Target, an Hpt domain-containing protein from Clostridium scindens: MSVQEFYESIGVNYTDVLRRLGSEKFIEKYLKKMLDDGNYDILRQAVEKGDFPEAFRASHTLKGICLNLGLSTLSESSSMLTEELRDDPDGKKVRELFAKVEDDYKNITEGIRNILL

Starting binder, a 120-residue nanobody: DVQLVESGGGLVQPGGSLRLSCAASGDTSNILSMGWYRQAPGKQRELVATIVSPSFIVYADSVKGRFTISRDNAKNTVYLQMNSLRPEDTAVYYCNAFVLQRSGELVNYWGQGTLVTVSS

The two are predicted to dock like this:
């Protein structure tokens, strides 16, 4: 699977990502870094423990990574979770929104592995 | 709007070091990442380093192991520590901030640049 095919599969204009990051080689470096990033695991554990301040920090970082990379599905779900966590989070709502993040994360990282591995 | 001011450029001998600083001001609440690009005469602007968080940093291959990007959140300032400088590092270095605006639009802001010259 090409990098362009991956972005098209998630409804993203690859030319916009390429223009911002300068080359496909840099985009691949970013995508590889995301596979090694620990913020998803931090977020998952924080949600399990009800540590909502920690979950907010991890979710906010994950959102930022996804926006930088144009990973629109995961950026949308992580944005919704980040906003629920920002002020007076409802634990039931947090778990519901995290389930969307988890699903999107698995799909995105599987797609990245199909490019790089 | 976000304003970016670079400093720390100058003339240095090969093997030397410089530290660049870039201070962000204005509406800094939605900065998604900061970074450094450079442009040598007659060349395209290229990414040098980007920092999204302390644990998510990307370097160009040409600078990896010699340059270190870091961020002081309290000052909204990003730094580029440049060690083991080579003549090919000679360029204008530009600070960049990638910002999510209230409209939902993603926008890049750029500083005016700081010149780094590496020569004997």

Residues are numbered sequentially along each chain, not by an antibody scheme. The site was mostly helical, with hydrophobic target residues such as Phe26, Tyr30, Ile65 and Leu67 among polar and charged ones such as Arg20, Lys29, Lys33 and Asn68. The nanobody met it with all three CDR loops and part of its framework. All structures and binding effects here were computed and would need confirming by experiment.

## Mutant 1

The binder replacements were Ile31→Phe/Leu100→Gly. Ile31, in CDR1, had no steady contact, and Leu100, in CDR3, only grazed target Lys63 and Leu67. The mutant ranked better than the start and became the working design. Phe31 brushed target His60, while Gly100 made no lasting contact. Binder Leu32 and Val52 gained contact with target Gly64, and binder Phe98 with Leu67. The loops may have settled closer, but neither replacement could be credited alone.

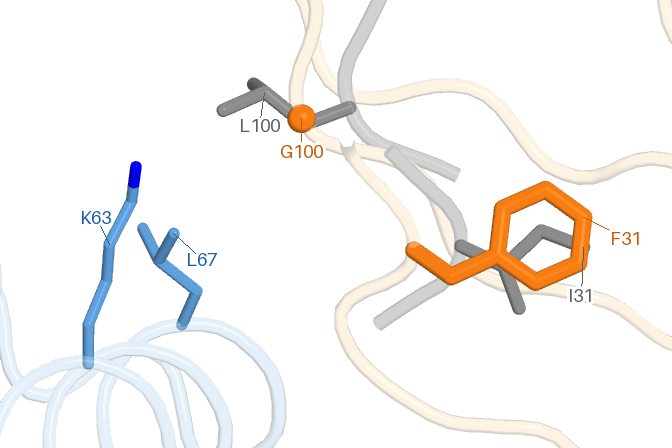
Ile31→Phe/Leu100→Gly near target Lys63 and Leu67, with old side chains gray, new ones orange and target residues blue. The close-ups each come from a single predicted structure, whose polar contacts are dashed; some don't hold up in repeat predictions, and the text doesn't count them.

## Mutant 2

Leu32→Glu/Thr50→Pro changed a CDR1 residue lying against target Gly64 and Leu67 and a CDR2 residue against target Tyr30. Predicted binding was far weaker. Glu32 formed a hydrogen bond to target His60 and a salt bridge with Lys63, and Pro50 still touched Tyr30. Proline may have strained its strand, or the new charge may have been costly to bury.

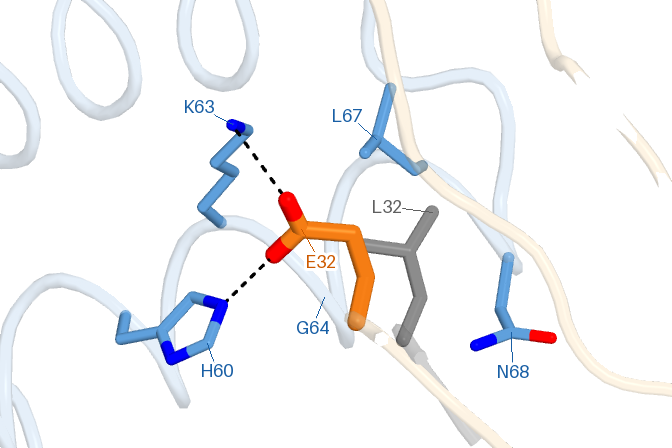
Leu32→Glu with target His60, Lys63, Gly64, Leu67 and Asn68.

## Mutant 3

Phe56→Glu replaced a CDR2 ring nestled among target Tyr30, Lys33, Met34, Asp37 and Ile65. The mutant came out far behind in the prediction, and its position on the target could not be modelled reliably. A carboxylate probably suited neither this largely hydrophobic pocket nor the nearby Asp37.

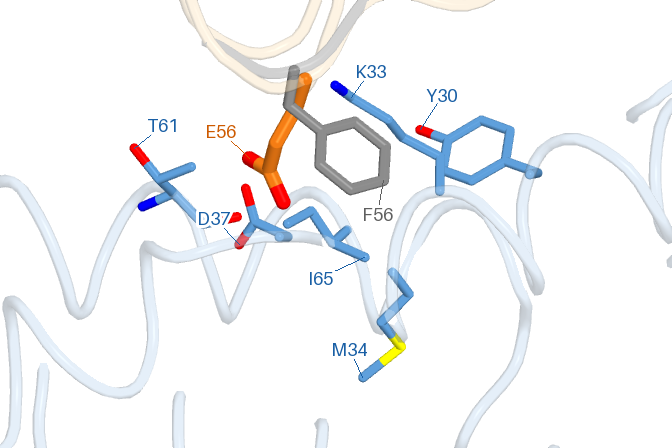
Phe56→Glu laid onto the earlier design's pose, with target Tyr30, Lys33, Met34, Asp37 and Ile65.

## Mutant 4

Phe56→Asn/Val58→Phe altered the same pocket residue along with its CDR2 neighbour, which touched target Phe26, Lys29, Tyr30 and Lys33. The pair scored far below the working design and gave no trustworthy binding geometry. Losing the ring at 56 could have been enough, though crowding at 58 may have contributed.

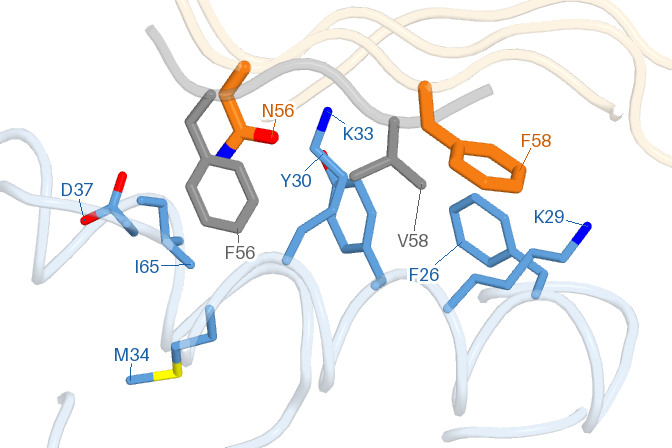
Phe56→Asn/Val58→Phe with target Phe26, Lys29, Tyr30, Lys33 and Ile65.

## Mutant 5

Leu32→Gly removed the binder side chain resting on target Gly64 and Leu67. This was predicted to be strongly deleterious. Gly32 only skimmed those residues and Asn68, while binder Leu47 lost target Phe26 and binder Thr50 lost Tyr30. Glycine may have loosened CDR1 and unsettled the wider interface.

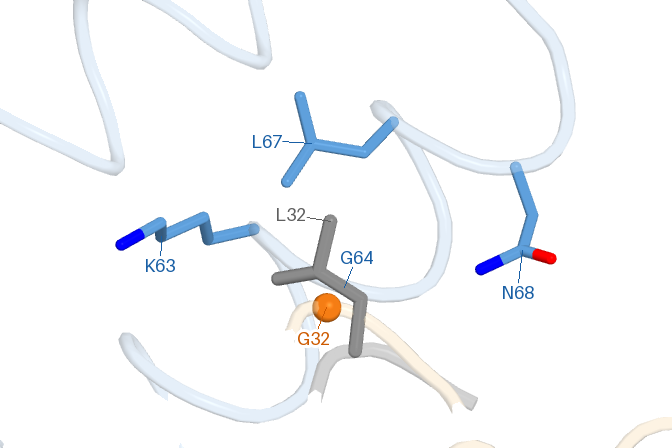
Leu32→Gly with target Gly64, Leu67 and Asn68.

## Mutant 6

Arg102→Tyr removed a CDR3 positive charge that sat close to target Arg86. The replacement was predicted to be neutral and was not kept. Tyr102 made no steady contact, and any repulsion between the arginines had apparently cost little.

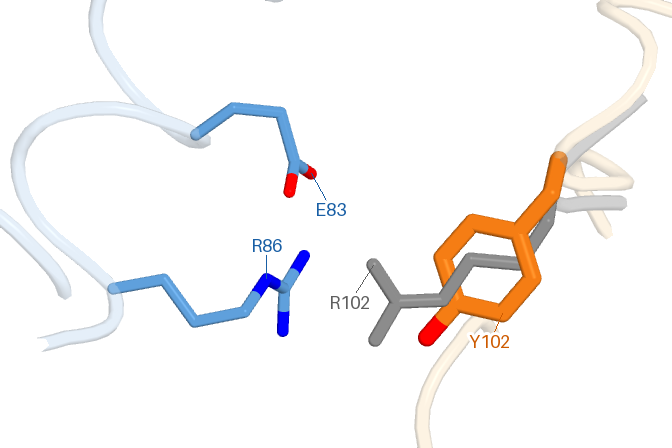
Arg102→Tyr near target Glu83 and Arg86.

## Mutant 7

Gly100→Gln restored a side chain at a CDR3 position that had no steady contact. The mutant came out ahead in the prediction and became the working design. Gln100 hydrogen-bonded to target Lys63. Its amide probably suited that charged neighbour, which glycine had no side chain to reach.

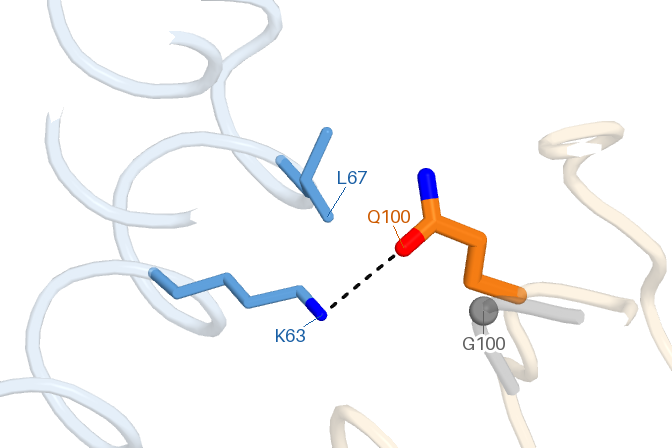
Gly100→Gln with target Lys63 and Leu67.

## Mutant 8

Val58→Leu lengthened a binder side chain touching target Phe26, Tyr30 and Lys33. It ranked worse. Leu58 kept the aromatic contacts but lost Lys33. Binder Tyr37 lost its hydrogen bond to the backbone of target Arg20, and binder Thr50 left Phe26. The longer side chain may have nudged this face of the nanobody out of position.

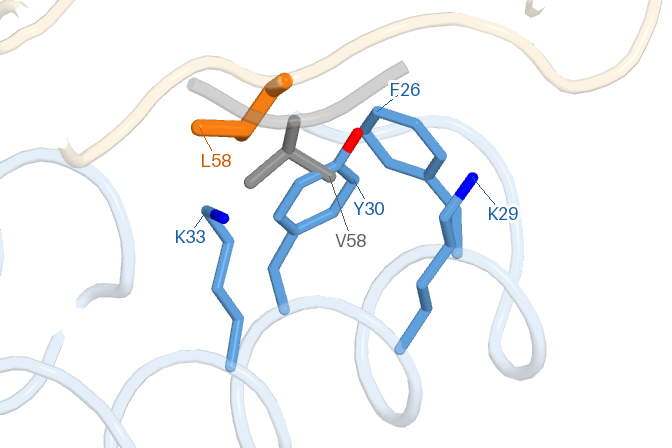
Val58→Leu with target Phe26, Lys29, Tyr30 and Lys33.

## Mutant 9

Phe56→Ser put a small polar residue in place of the ring lodged between target Tyr30, Lys33, Met34, Asp37 and Ile65. The mutant scored far below the working design. Ser56 reached only Ile65, presumably leaving most of the pocket empty.

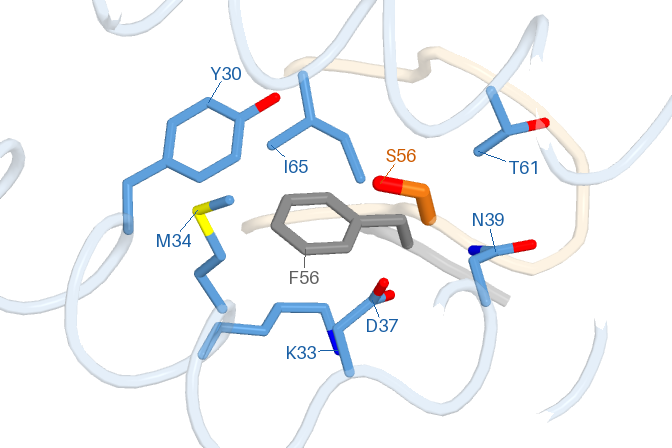
Phe56→Ser with target Tyr30, Lys33, Met34, Asp37 and Ile65.

## Mutant 10

Phe56→Gln offered the same target pocket a longer, uncharged polar side chain. Predicted binding was much weaker. Gln56 touched Lys33 and Ile65 but missed Tyr30, Met34 and Asp37. New hydrogen bonds, from binder Thr50 to target Tyr30 and from the binder's Tyr59 backbone to target Lys29, evidently did not make up for the ring.

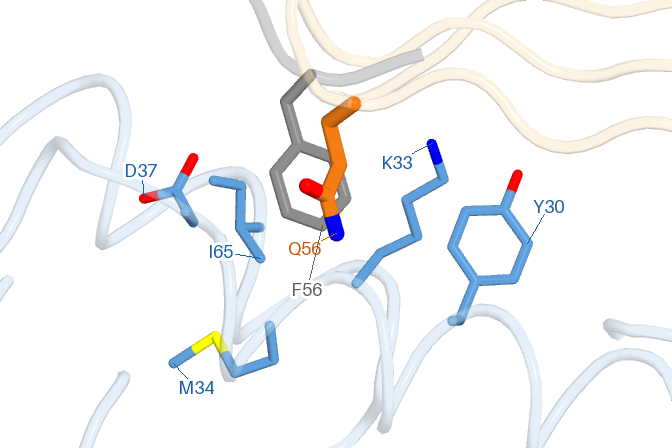
Phe56→Gln with target Tyr30, Lys33, Met34, Asp37 and Ile65.

## Mutant 11

Leu32→Lys/Val58→Leu changed the binder residues facing target Gly64 and Leu67 on one side and Phe26, Tyr30 and Lys33 on the other. The pair ranked far worse. Lys32 kept Leu67 and made a backbone hydrogen bond to target Asn68, but brought its charge close to target Lys63. Leu58 lost Phe26. Since Val58→Leu alone had cost less, the lysine probably added a penalty, perhaps through repulsion.

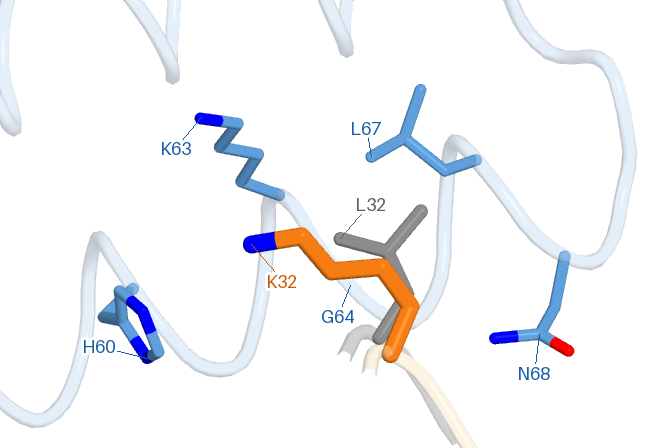
Leu32→Lys with target His60, Lys63, Gly64, Leu67 and Asn68.

## Mutant 12

Phe56→Trp enlarged the binder ring that sat among target Tyr30, Lys33, Met34, Asp37 and Ile65. The mutant came out behind in the prediction, though by less than the polar replacements there. Trp56 hydrogen-bonded to Asp37 and reached target Thr61, but lost Met34. An aromatic ring seemed to preserve much of the fit, with the indole perhaps too large to seat as well.

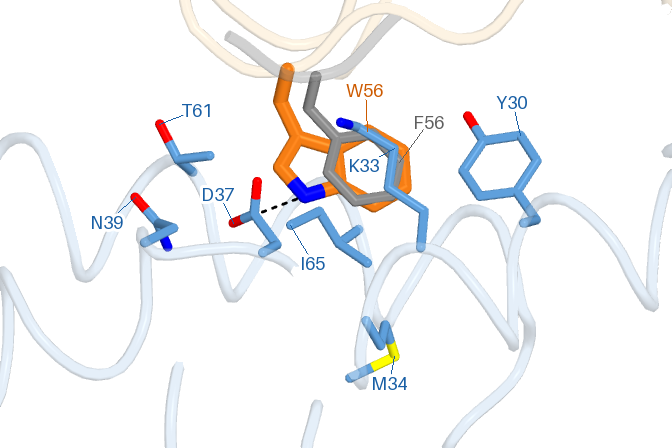
Phe56→Trp with target Tyr30, Lys33, Met34, Asp37, Thr61 and Ile65.

## Mutant 13

Val52→Tyr/Phe56→Lys changed both the pocket ring and a small CDR2 residue lying against target Thr61 and Gly64. The combination was predicted to be severely deleterious, and the modelled complex was too uncertain to read contacts from. Lysine probably fitted the hydrophobic pocket poorly, and tyrosine may have lacked room, but their effects could not be separated.

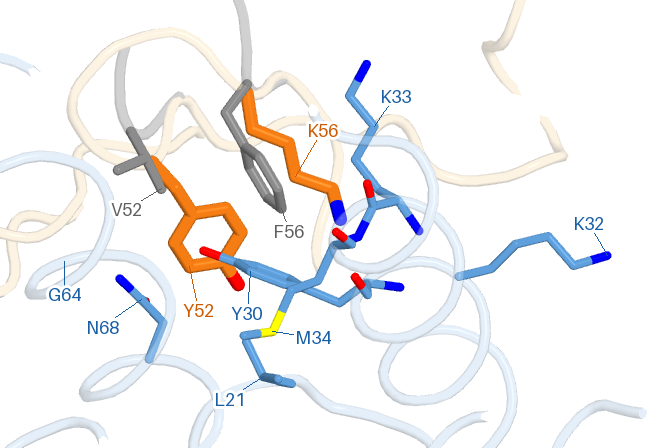
Val52→Tyr/Phe56→Lys laid onto the earlier design's pose, with target Tyr30, Lys33, Met34, Gly64 and Asn68.

## Mutant 14

Asn30→Asp placed a negative charge at a CDR1 position with no steady target contact. The mutant scored above the working design and took its place. Asp30 formed salt bridges with target Lys63 and Arg86 and a hydrogen bond to His60. Elsewhere, binder Ser55 gained a hydrogen bond to target Asn39, and binder Leu32 lost Gly64. Attraction to the basic residues apparently outweighed the closeness of target Glu83.

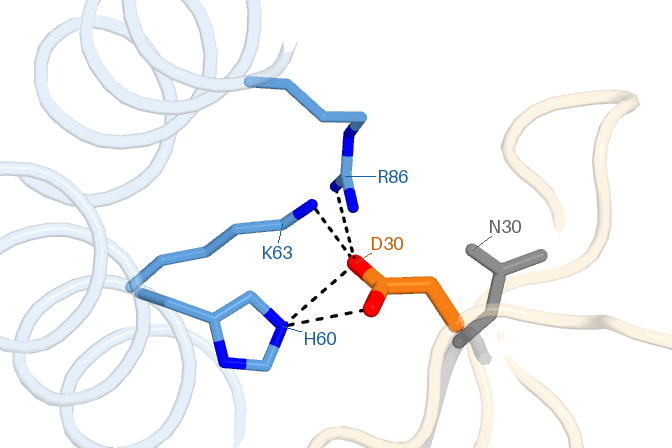
Asn30→Asp with target His60, Lys63 and Arg86.

## Mutant 15

Ser33→Thr added a methyl group to the CDR1 residue hydrogen-bonded to target Asn68. Predicted binding was far weaker. Thr33 kept the bond and also pressed against Asn68, while binder Thr50 lost target Tyr30. The contacts did not readily explain so large a drop, though the spot may be too tight for a branched side chain.

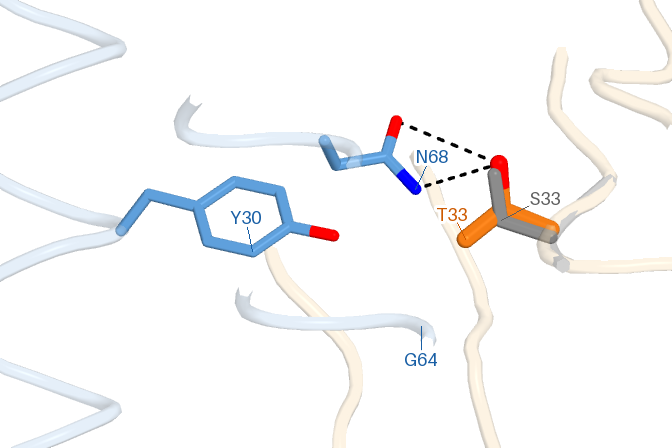
Ser33→Thr with target Tyr30, Gly64 and Asn68.

## Mutant 16

Val58→Leu/Leu106→Glu altered the binder's contact with target Phe26, Tyr30 and Lys33, together with a CDR3 residue touching target Leu67. The mutant ranked worse. Glu106 still touched Leu67, but Leu58 lost Phe26. Binder Tyr37 again lost its bond to target Arg20, and binder Leu47 left target Leu21. The result resembled Val58→Leu alone, leaving the effect of Glu106 unclear.

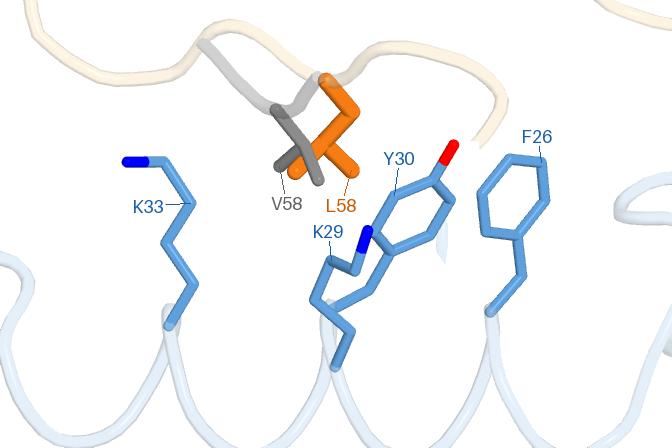
Val58→Leu with target Phe26, Lys29, Tyr30 and Lys33.

## Mutant 17

Leu32→Ala/Val58→Leu shortened the binder side chain on target Leu67 and lengthened the one on Phe26, Tyr30 and Lys33. The mutant came out about level in the prediction and was not kept. Ala32 still touched Leu67, and Leu58 kept Phe26 and Tyr30. The binder's Tyr59 backbone gained a hydrogen bond to target Tyr30, while binder Asp30 lost its salt bridge with Lys63 and binder Tyr37 its bond to Arg20. Alanine may have offset the cost of Leu58, although the contacts did not show how. A methyl group seemed enough at 32, at least in this pairing.

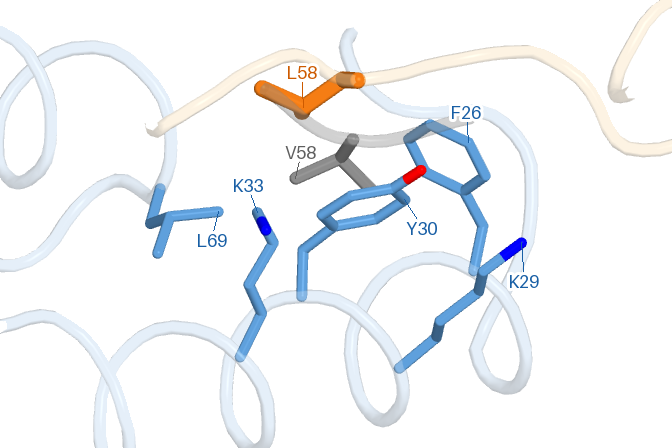
Val58→Leu with target Phe26, Lys29, Tyr30, Lys33 and Leu69.

## Mutant 18

Asp30→Gln/Ser33→Leu replaced the binder's partner for target His60, Lys63 and Arg86 and its hydroxyl bonded to target Asn68. The pair scored far below the working design. Gln30 kept the His60 hydrogen bond without the salt bridges, and Leu33 touched Asn68 without bonding to it. Binder Leu47 and Thr50 also lost hydrophobic contacts. Both the lost charge and the added bulk probably counted, given mutants 14 and 15.

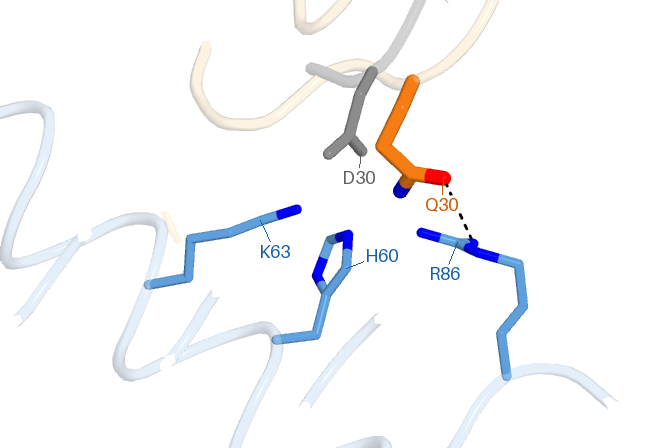
Asp30→Gln with target His60, Lys63 and Arg86.

## The final design

Mutant 14 was the best design overall, carrying Asn30→Asp/Ile31→Phe/Leu100→Gln relative to the start. It ranked far better than the starting nanobody, and its interface was predicted with confidence.

Final binder: DVQLVESGGGLVQPGGSLRLSCAASGDTSDFLSMGWYRQAPGKQRELVATIVSPSFIVYADSVKGRFTISRDNAKNTVYLQMNSLRPEDTAVYYCNAFVQQRSGELVNYWGQGTLVTVSS

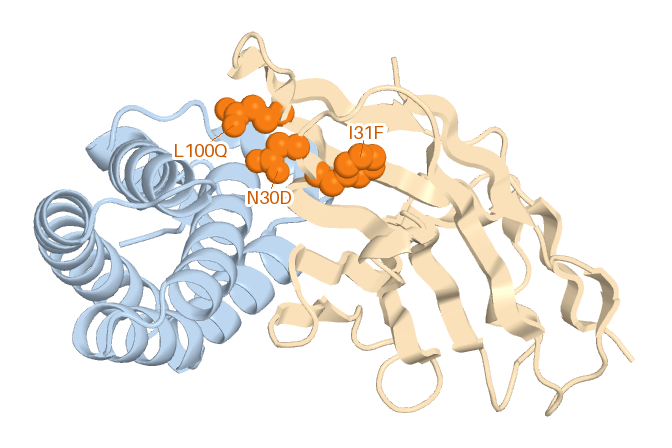
The whole final complex, with the target pale blue, the binder pale orange and side chains that differ from the start as orange spheres.

## What this target wants

The predictions favored a hydrophobic core built on CDR2. Binder position 56 did best with phenylalanine in the pocket of target Tyr30, Lys33, Met34, Asp37 and Ile65. Tryptophan was worse, and every mutant with a polar or charged residue there was far worse. Compact valine was preferred at 58, against target Phe26 and Tyr30. Binder Thr50 and Val52 flanked this core and were changed only in pairs. The framework's Tyr37, Leu47 and Asp61 and CDR3's Phe98 also met the target but were never varied.

In CDR1, the predictions favored a small serine at 33 for target Asn68, and a nonpolar side chain at 32 against Leu67, either leucine or possibly alanine. At the polar edge, they favored aspartate at binder position 30 for target His60, Lys63 and Arg86, and glutamine at 100 for Lys63. Phe31 was carried along without a separate test, and tyrosine at 102 made no difference.

The changes to avoid, by these predictions, were losing the ring at 56, adding bulk at 33 or 58, and placing glycine or probably a charge at 32. New polar contacts helped where the old residue had no steady contact, but did not rescue mutants that disturbed existing hydrophobic packing.